The target is a DUF2249 domain-containing protein.

Target sequence: MAVEPIELKTPDAAETKASGCACGHENTSEIVLDVRSIPHAIRHATIFGALGSIAPGFSLDIVADHNPLPLLAQLDEKQPGNFAVSYVTDGPDEWKVRFTRA

Starting antibody Fv: VH: EVQLVQSGAEVKKPGESLKISCKGSGYNFNVGFLGWVRQMPGKGLEWMGMIYPYHSITYYSEKFKVQVTISADKSISTAYLQWSSLKASDTAMYYCARLPFYFDDDQDYWGQGTLVTVSS VL: DIVMTQTPLSLSVTPGQPASISCRSSQSLPEDFGYSLFHWYLQKPGQSPQLLIYEISNRASGVPDRFSGSGSGTDFTLKISRVEAEDVGVYYCMQMRQVPLTFGQGTKVEIK

Co-folded model of the target and the binder:
């Protein structure tokens, strides 16, 4: 008769909801950061922090009310070659720009 | 030091094609926007369009988008402004400029200009 | 398109006197990602345009402190506290906040 250490029964431990597959295999990369709602004082740090957390092969979508050309230029000067850029929505009222980490 | 060096002056006839160039050095040419600006004789500055070489993103002023093609060759750090069929009204000075959307050294950079004369 | 309207279009100034140039945009020009994408350029006779003031109020490299810029929203001003002979040329405002990028019509400054 096999005796096992107590695992609590717990478990419904068969699933890890908090650490689900969202962590990397969905290639949906539907992480969306709407910068229109971010206070100006923290906007730069929030955007660069979010971009810095994206794993290779995954994407962050930035949503703005205009084409964020300064962000594009600054990112490439600071982190050359780290991101591919594509436009999911290219205006005129909403700009959704996808940054994919290489 | 950053430099933008444009191709030399051109004298053309209406209907001829033309491709003028702007070669950048002293910075990573493929990163950032490079723009083209027209100045007709005795007139002000007109933004024609710009290109971001690394991402292959090109923007045109509506006035110019069917008249010219803006392109770049990333391997030789060179941008181009091209007409398929010149008109006399294309007689102007054409500048290229590095158009920084933020400034880290308190300046921008312009080419010396290319004078294009189109006359019958 | 954002229309940039400069006034006056021509200005004749006695040496040593102040000059002021206004630029009005047809739409507000709020900061974009922390940057105020409104600039002043000077084109001296026979030369390429050169950056004079960037982001409304910052002097470009080598620009004397007699030049100052101010403004917000739709109204912007360039001031020269004492005009000198080398200040002659055409002054342009420019917005880079929105494509298409646009210049003002230019203000020609002459010494009288």
């Amino acid at each position: 008769m096999a005796v096992e250490p107590i695992e609590l029964k717990t478990p419904d431990a068969a699933e890890t909801k908090a650490s689900g597959c969202a962590c990397g295999h969905e290639n949906t990369s539907e992480i969306v950061l709407d910068v229109r709602s971010i206070p100006h004082a923290i906007r730069h740090a929030t955007i660069f922090g979010a971009l810095g957390s994206i794993a290779p092969g995954f994407s962050l979508d930035i949503v703005a009310d205009h084409n964020p050309l300064p962000l594009l230029a600054q990112l490439d000067e600071k982190q050359p070659g780290n991101f591919a850029v594509s436009y999911v929505t290219d205006g005129p009222d909403e700009w959704k720009v996808r940054f994919t980490r290489a | 030091e950053v430099q933008l060096v444009q191709s030399g002056a051109e004298v053309k006839k209406p209907g001829e094609s033309l491709k003028i160039s702007c070669k950048g050095s002293g910075y990573n040419f493929n990163v950032g926007f490079l723009g083209w600006v027209r100045q007709m004789p005795g007139k002000g500055l007109e933004w024609m369009g710009m290109i971001y070489p690394y991402h292959s993103i090109t923007y045109y002023s509506e006035k110019f988008k069917v008249q010219v093609t803006i392109s770049a060759d990333k391997s030789i750090s060179t941008a181009y402004l091209q007409w398929s069929s010149l008109k006399a009204s294309d007689t102007a000075m054409y500048y290229c400029a590095r158009l920084p959307f933020y400034f880290d050294d308190d300046q921008d950079y312009w080419g010396q200009g290319t004078l294009v004369t189109v006359s019958s | 398109d954002i229309v940039m309207t400069q006034t006056p279009l021509s200005l004749s100034v006695t040496p040593g006197q102040p000059a002021s140039i206004s630029c009005r945009s047809s739409q507000s020009l709020p900061e974009d990602f922390g940057y105020s994408l409104f600039h002043w350029y000077l084109q001296k006779p026979g030369q390429s345009p050169q950056l004079l003031i960037y982001e409304i109020s910052n002097r470009a490299s080598g620009v004397p402190d007699r030049f100052s810029g101010s403004g917000s929203g739709t109204d912007f001003t360039l001031k020269i506290s004492r005009v000198e002979a080398e200040d002659v040329g055409v002054y342009y405002c420019m917005q880079m906040r929105q494509v298409p990028l646009t210049f003002g019509q230019g203000t020609k400054v002459e010494i009288k």

All structures and binding effects here are computed, and it would take experiments to confirm them.

The first candidate is L:Asp32Tyr (H: and L: mark the antibody's heavy and light chains, each numbered sequentially). In CDR-L1, L:Asp32 hydrogen-bonds to target His66 and rests against both His66 and Pro70. Evaluated for its predicted effect on binding, the mutation comes out strongly unfavorable. The complex can't be modelled reliably, so there are no new contacts to inspect. Possibly the starting interface depends on that hydrogen bond or adjusts poorly to a larger side chain.

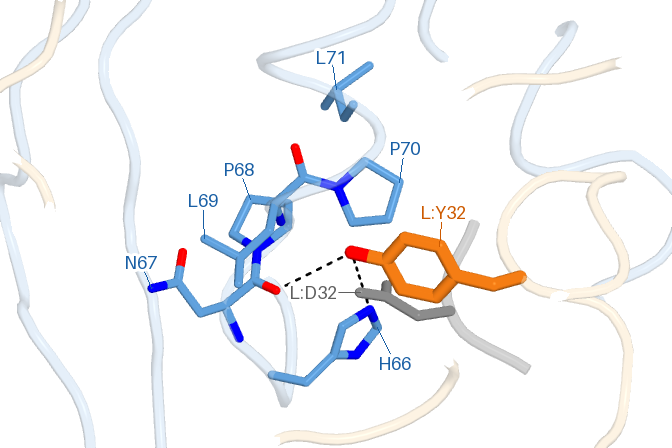
L:Asp32Tyr near target His66 and Pro70, with the old side chain in gray, the new one in orange and target residues in blue. Throughout, dashed lines are the polar contacts of just the one model drawn; the text counts only contacts that most of the models share.

Next, H:Arg98Tyr and L:Arg97Asn go into the starting design. H:Arg98 in CDR-H3 only grazes target Glu77, while L:Arg97 in CDR-L3 lies against target His66. The computed effect is highly unfavorable for binding. No dependable binding geometry emerges. Losing the His66 contact could matter, as could a change in how CDR-H3 is supported at its base, but the two can't be separated.

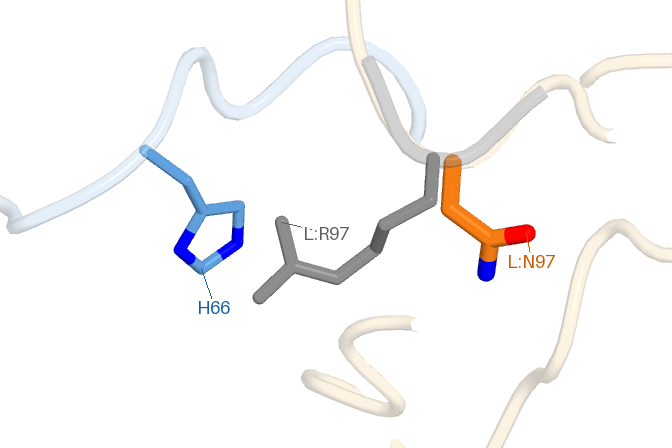
L:Arg97Asn beside target His66.

H:Val31Arg is then paired with L:Phe33Asn. H:Val31 in CDR-H1 touches target Asp76, and L:Phe33 in CDR-L1 sits against target Ile47 and Leu71. Once both are introduced, the antibody is predicted to become a much weaker binder. Its placement on the target is uncertain. A small polar amide is a poor substitute for a phenyl ring on a hydrophobic patch, although the bulky arginine may also contribute.

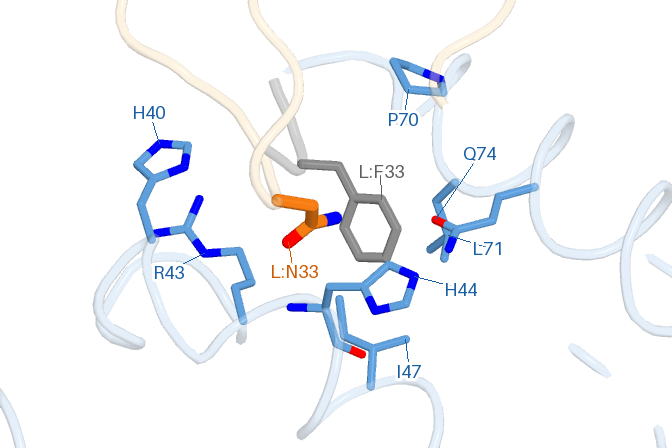
L:Phe33Asn among target His44, Ile47, Pro70 and Leu71.

The next candidate combines H:Val31Asn, at that same contact with target Asp76, and H:Tyr59Gln. In CDR-H2, H:Tyr59 hydrogen-bonds to target Asn67 and Tyr87 and leans on Leu69. What happens to predicted binding is that it drops sharply. Without a trustworthy structure, the reason is a guess: glutamine can form hydrogen bonds but lacks the ring that covers Leu69, and the valine is gone as well.

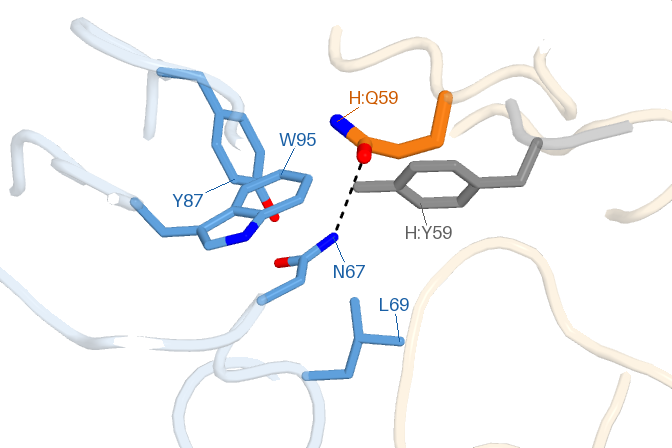
H:Tyr59Gln with target Asn67, Leu69, Tyr87 and Trp95.

H:Val31Thr comes alone, exchanging a methyl for a hydroxyl on the side chain that meets target Asp76. Set against the running best, still the starting design, its computed binding is far inferior. No clear bound arrangement is found. Since threonine and valine are nearly the same shape, the result suggests that nonpolar character matters at this position.

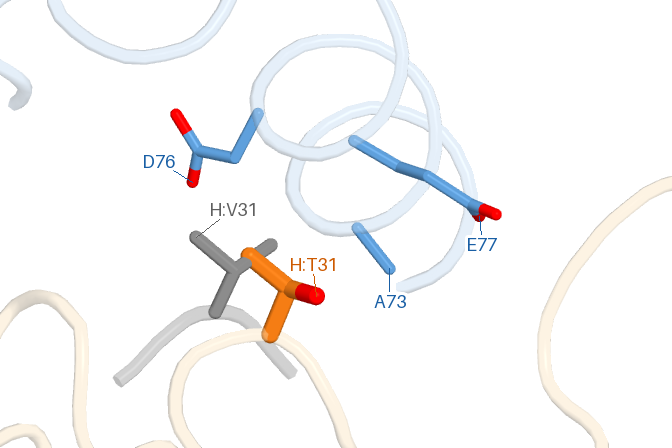
H:Val31Thr next to target Ala73, Asp76 and Glu77.

H:Tyr54Asp and L:Leu37Lys each introduce a charge. H:Tyr54 in CDR-H2 brushes target Gly81 and Phe83, and L:Leu37 in CDR-L1 contacts target Pro70. Swapped into the running best, the pair severely impairs modelled binding. The new contacts can't be read with any confidence. Shielding a charge from water without a partner is costly, which could count against either mutation on these nonpolar surfaces.

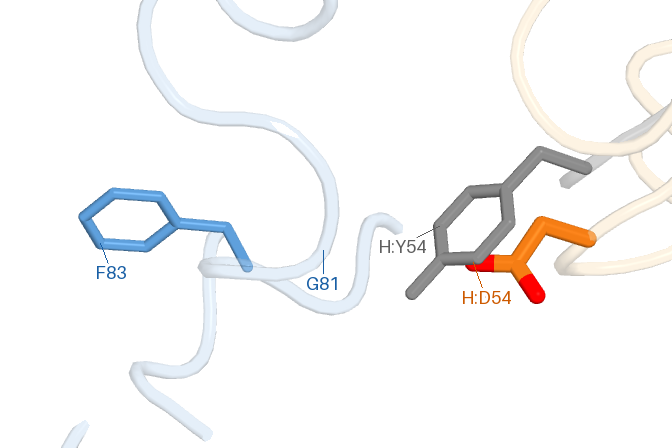
H:Tyr54Asp near target Gly81 and Phe83.

H:Tyr102Thr shrinks a CDR-H3 residue that lies along target Gln74 and Glu77. On evaluation, the predicted call is favorable, and this candidate becomes the running best. The threonine keeps both contacts, adds target Ala73 and hydrogen-bonds to Glu77. Elsewhere, H:Met50 reaches target Leu69 and the L:Phe33 backbone hydrogen-bonds to target Gln74, while H:His55 loses touch with target Leu72. A shorter side chain probably lets the antibody settle more comfortably against this helix.

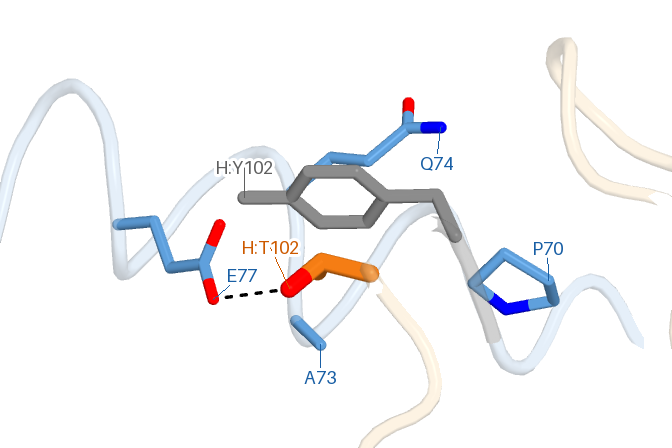
H:Tyr102Thr facing target Pro70, Ala73, Gln74 and Glu77.

With H:Thr102 carried forward, the next mutation is L:Phe33Ser. The phenylalanine now contacts target His44, Ile47, Pro68 and Leu71, in addition to its backbone bond to Gln74. The expected effect is unfavorable for binding. Serine retains only His44, and H:Tyr52 also slips off target Leu72. The likely cause is that serine is too short and polar to cover the hydrophobic patch.

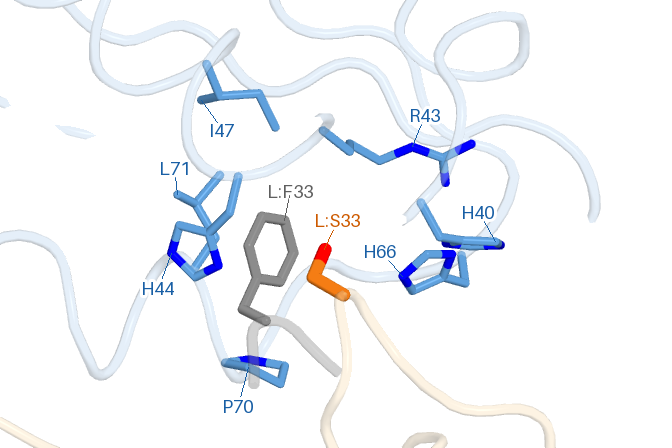
L:Phe33Ser with target His44, Ile47, His66 and Leu71.

H:Tyr52Arg, H:His55Tyr, H:Asp104Lys and L:Asp32Thr arrive together. In CDR-H2, H:Tyr52 and H:His55 both hydrogen-bond to target Asp76, the former also touching Leu72 and Ala73, the latter Ala84 and Val85. H:Asp104 in CDR-H3 sits near the similarly charged target Glu77, and L:Asp32 bonds to target His66. With all four introduced, the antibody is predicted to be a weaker binder.

H:Arg52 makes a salt bridge to target Asp76 but leaves Leu72 and Ala73. H:Tyr55 bonds to the backbone of target Phe83 instead of Asp76. H:Lys104 trades one like-charge neighbor for another, target Lys78, and L:Thr32 keeps its packing but loses the hydrogen bond. These losses may outweigh the salt bridge and a new bond from the H:Gly32 backbone to target Asp76, though no single mutation can be blamed.

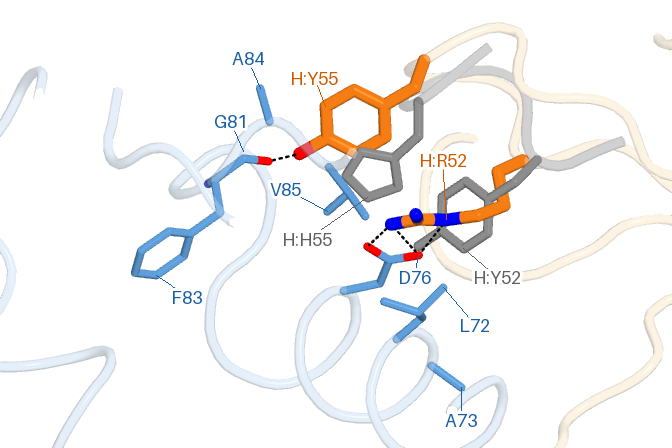
H:His55Tyr and H:Tyr52Arg around target Leu72, Asp76, Phe83 and Ala84.

H:Thr102Ile is now combined with L:Asp32Tyr, replacing the side chains that hydrogen-bond to target Glu77 and His66, respectively. Computed binding goes down steeply. There is no reliable complex to examine. L:Asp32Tyr did comparable damage alone in the starting design, so this says little about isoleucine itself.

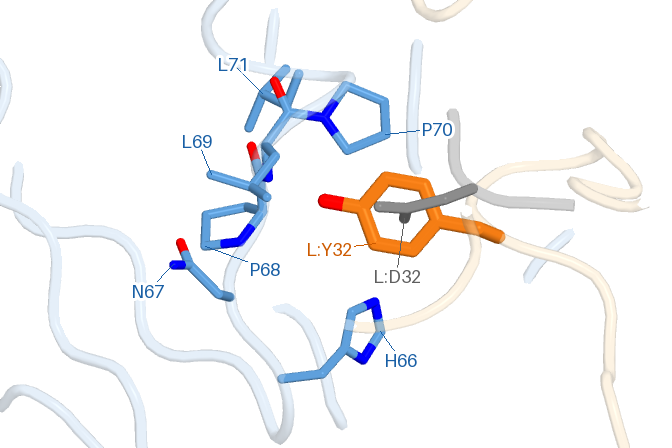
L:Asp32Tyr beside the target stretch from His66 to Leu71.

The following candidate carries H:Tyr52Leu and H:Asp105Pro. H:Tyr52 contacts target Leu72, Ala73 and Asp76, hydrogen-bonding to the last, while H:Asp105 in CDR-H3 has no lasting contact with the target. Compared with the running best, its predicted binding is far superior, and both mutations are kept.

The leucine touches only target Leu72, and the proline makes no steady contact. Around them, CDR-H1 engages further: H:Val31 meets target Glu77, H:Phe33 meets target Ala73, and the H:Gly32 backbone bonds to target Asp76. The L:Phe33 backbone bond to target Gln74 is lost. Leucine may leave room for the helix to approach, and proline may stiffen CDR-H3 while removing a negative charge. Either or both could be responsible.

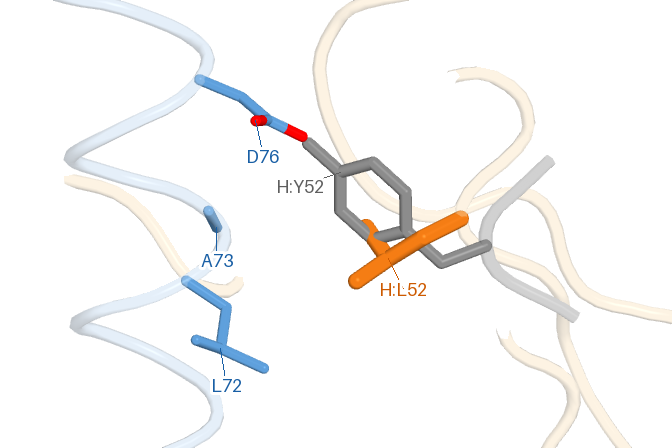
H:Tyr52Leu against target Leu72, Ala73 and Asp76.

On this new running best, L:Asp32Tyr is tried alone. The aspartate still hydrogen-bonds to target His66 and touches Pro70. Swapped in, the tyrosine leaves modelled binding essentially unaltered, and it is not adopted. It bonds to the backbone of target His66 and lies against His66, Pro68 and Pro70, while L:Phe33 also picks up Pro70. So tyrosine can fit here. Perhaps a firmer heavy-chain grip now absorbs a change that the starting design could not.

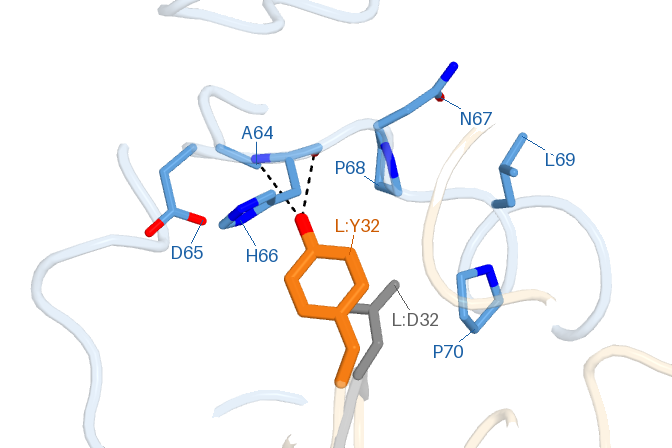
L:Asp32Tyr along target His66, Pro68 and Pro70.

H:Leu52Val shortens the side chain that rests on target Leu72. Assessed for predicted binding, it is unfavorable, so leucine stays. Valine only skims target Leu72 and Asp76. H:His55 gains packing against Asp76, but the H:Gly32 bond to that residue disappears, as does the L:Phe33 contact with target Pro68. Valine seems to lack the reach this spot needs.

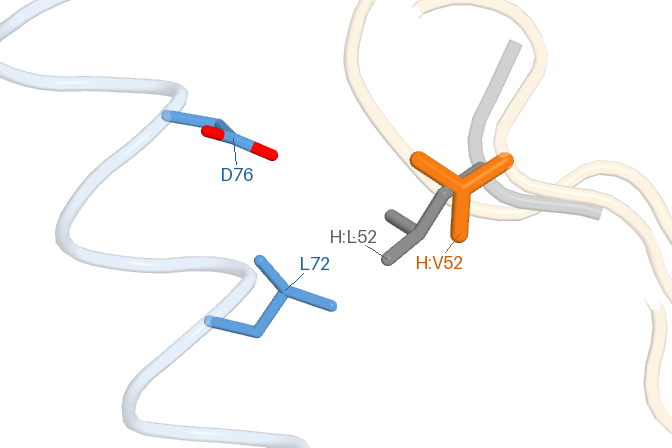
H:Leu52Val near target Leu72 and Asp76.

H:His55Gly and L:Arg97Gly remove two side chains outright. H:His55 hydrogen-bonds to target Asp76 and touches Val85, and L:Arg97 lies against target His66. The computed effect on binding is heavily unfavorable. The antibody finds no well-defined position on the target. Lost contacts and more flexible loops are both plausible causes, in either chain.

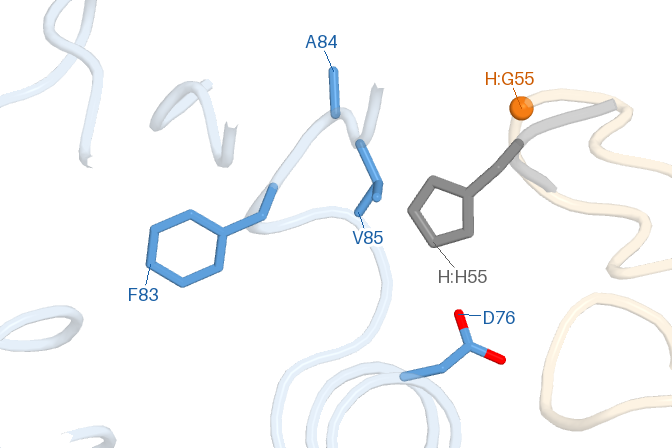
H:His55Gly with target Asp76, Phe83, Ala84 and Val85.

Another candidate brings H:Thr102Val, H:Gln107Ser and H:Asp108Gly in CDR-H3, together with L:Asp32Asn. H:Thr102 touches target Ala73 and Gln74 and, like H:Gln107, hydrogen-bonds to target Glu77. H:Asp108 has no persistent contact, and L:Asp32 holds target His66 and Pro70. Once these are introduced, the antibody is predicted to become a tighter binder, and all four are kept.

L:Asn32 preserves the aspartate's contacts and adds a hydrogen bond to the backbone of target Asn67, plausibly because an amide can donate as well as accept. Next door, L:Phe33 extends to target Val35 and Ala64. H:Val102 sits against target Pro70 and Gln74, while H:Ser107 and H:Gly108 make no steady contact. The bonds to target Glu77 are gone, along with the H:Gly32 bond to target Asp76 and the H:Phe101 contact with target Pro70. Better seating of CDR-L1 may outweigh those losses, but the credit belongs to the set.

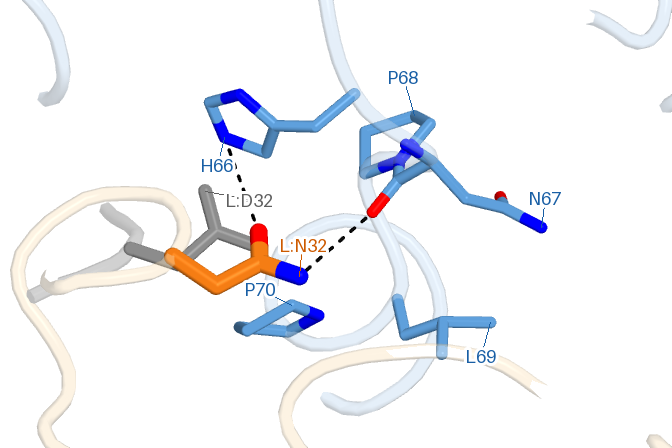
L:Asp32Asn beside target His66, Asn67 and Pro70.

That candidate is the best overall and is predicted to bind far better than the start. It carries H:Tyr52Leu, H:Tyr102Val, H:Asp105Pro, H:Gln107Ser, H:Asp108Gly and L:Asp32Asn.

Final sequence: VH: EVQLVQSGAEVKKPGESLKISCKGSGYNFNVGFLGWVRQMPGKGLEWMGMILPYHSITYYSEKFKVQVTISADKSISTAYLQWSSLKASDTAMYYCARLPFVFDPDSGYWGQGTLVTVSS VL: DIVMTQTPLSLSVTPGQPASISCRSSQSLPENFGYSLFHWYLQKPGQSPQLLIYEISNRASGVPDRFSGSGSGTDFTLKISRVEAEDVGVYYCMQMRQVPLTFGQGTKVEIK

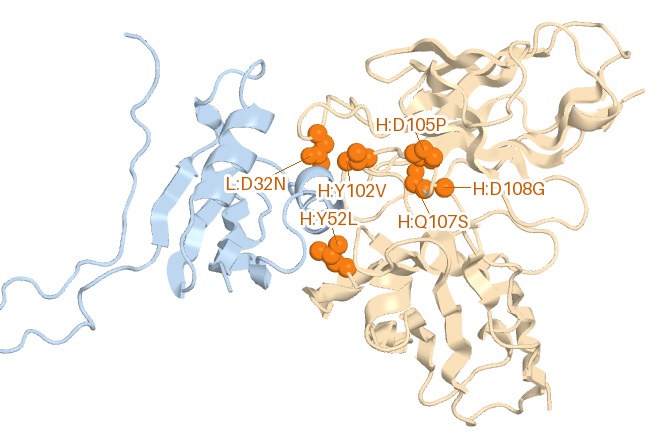
The final complex, with the target in pale blue, the antibody in pale orange and side chains that differ from the start as orange spheres.

For this target, the predictions favor nonpolar cover over the helix running from Leu69 to Glu77, with hydrogen bonds around it. In the light chain, that means an aromatic L:Phe33 on target Ile47 and Leu71, with L:Tyr35 and L:Leu37 against target Pro70. A hydrogen-bonding residue such as L:Asn32 suits the target His66 loop, with L:Arg97 alongside.

In the heavy chain, they favor a nonpolar H:Val31, a medium-sized hydrophobe like H:Leu52 reaching target Leu72, and compact threonine or valine at H:102. The leucine's gain over tyrosine is seen only with H:Pro105, so keep them together. H:Phe33, H:Tyr59 and H:Phe101 cover target Leu69, while H:His55 and H:Tyr59 supply hydrogen bonds to target Asp76 and Tyr87, respectively.

The predictions argue against making the hydrophobic contacts polar or charged, shortening H:Leu52, or cutting contact residues back to glycine, though several of those warnings come from combined mutations. A new salt bridge doesn't guarantee a predicted gain, and a mutation's cost can depend heavily on the rest of the interface, as L:Asp32Tyr shows.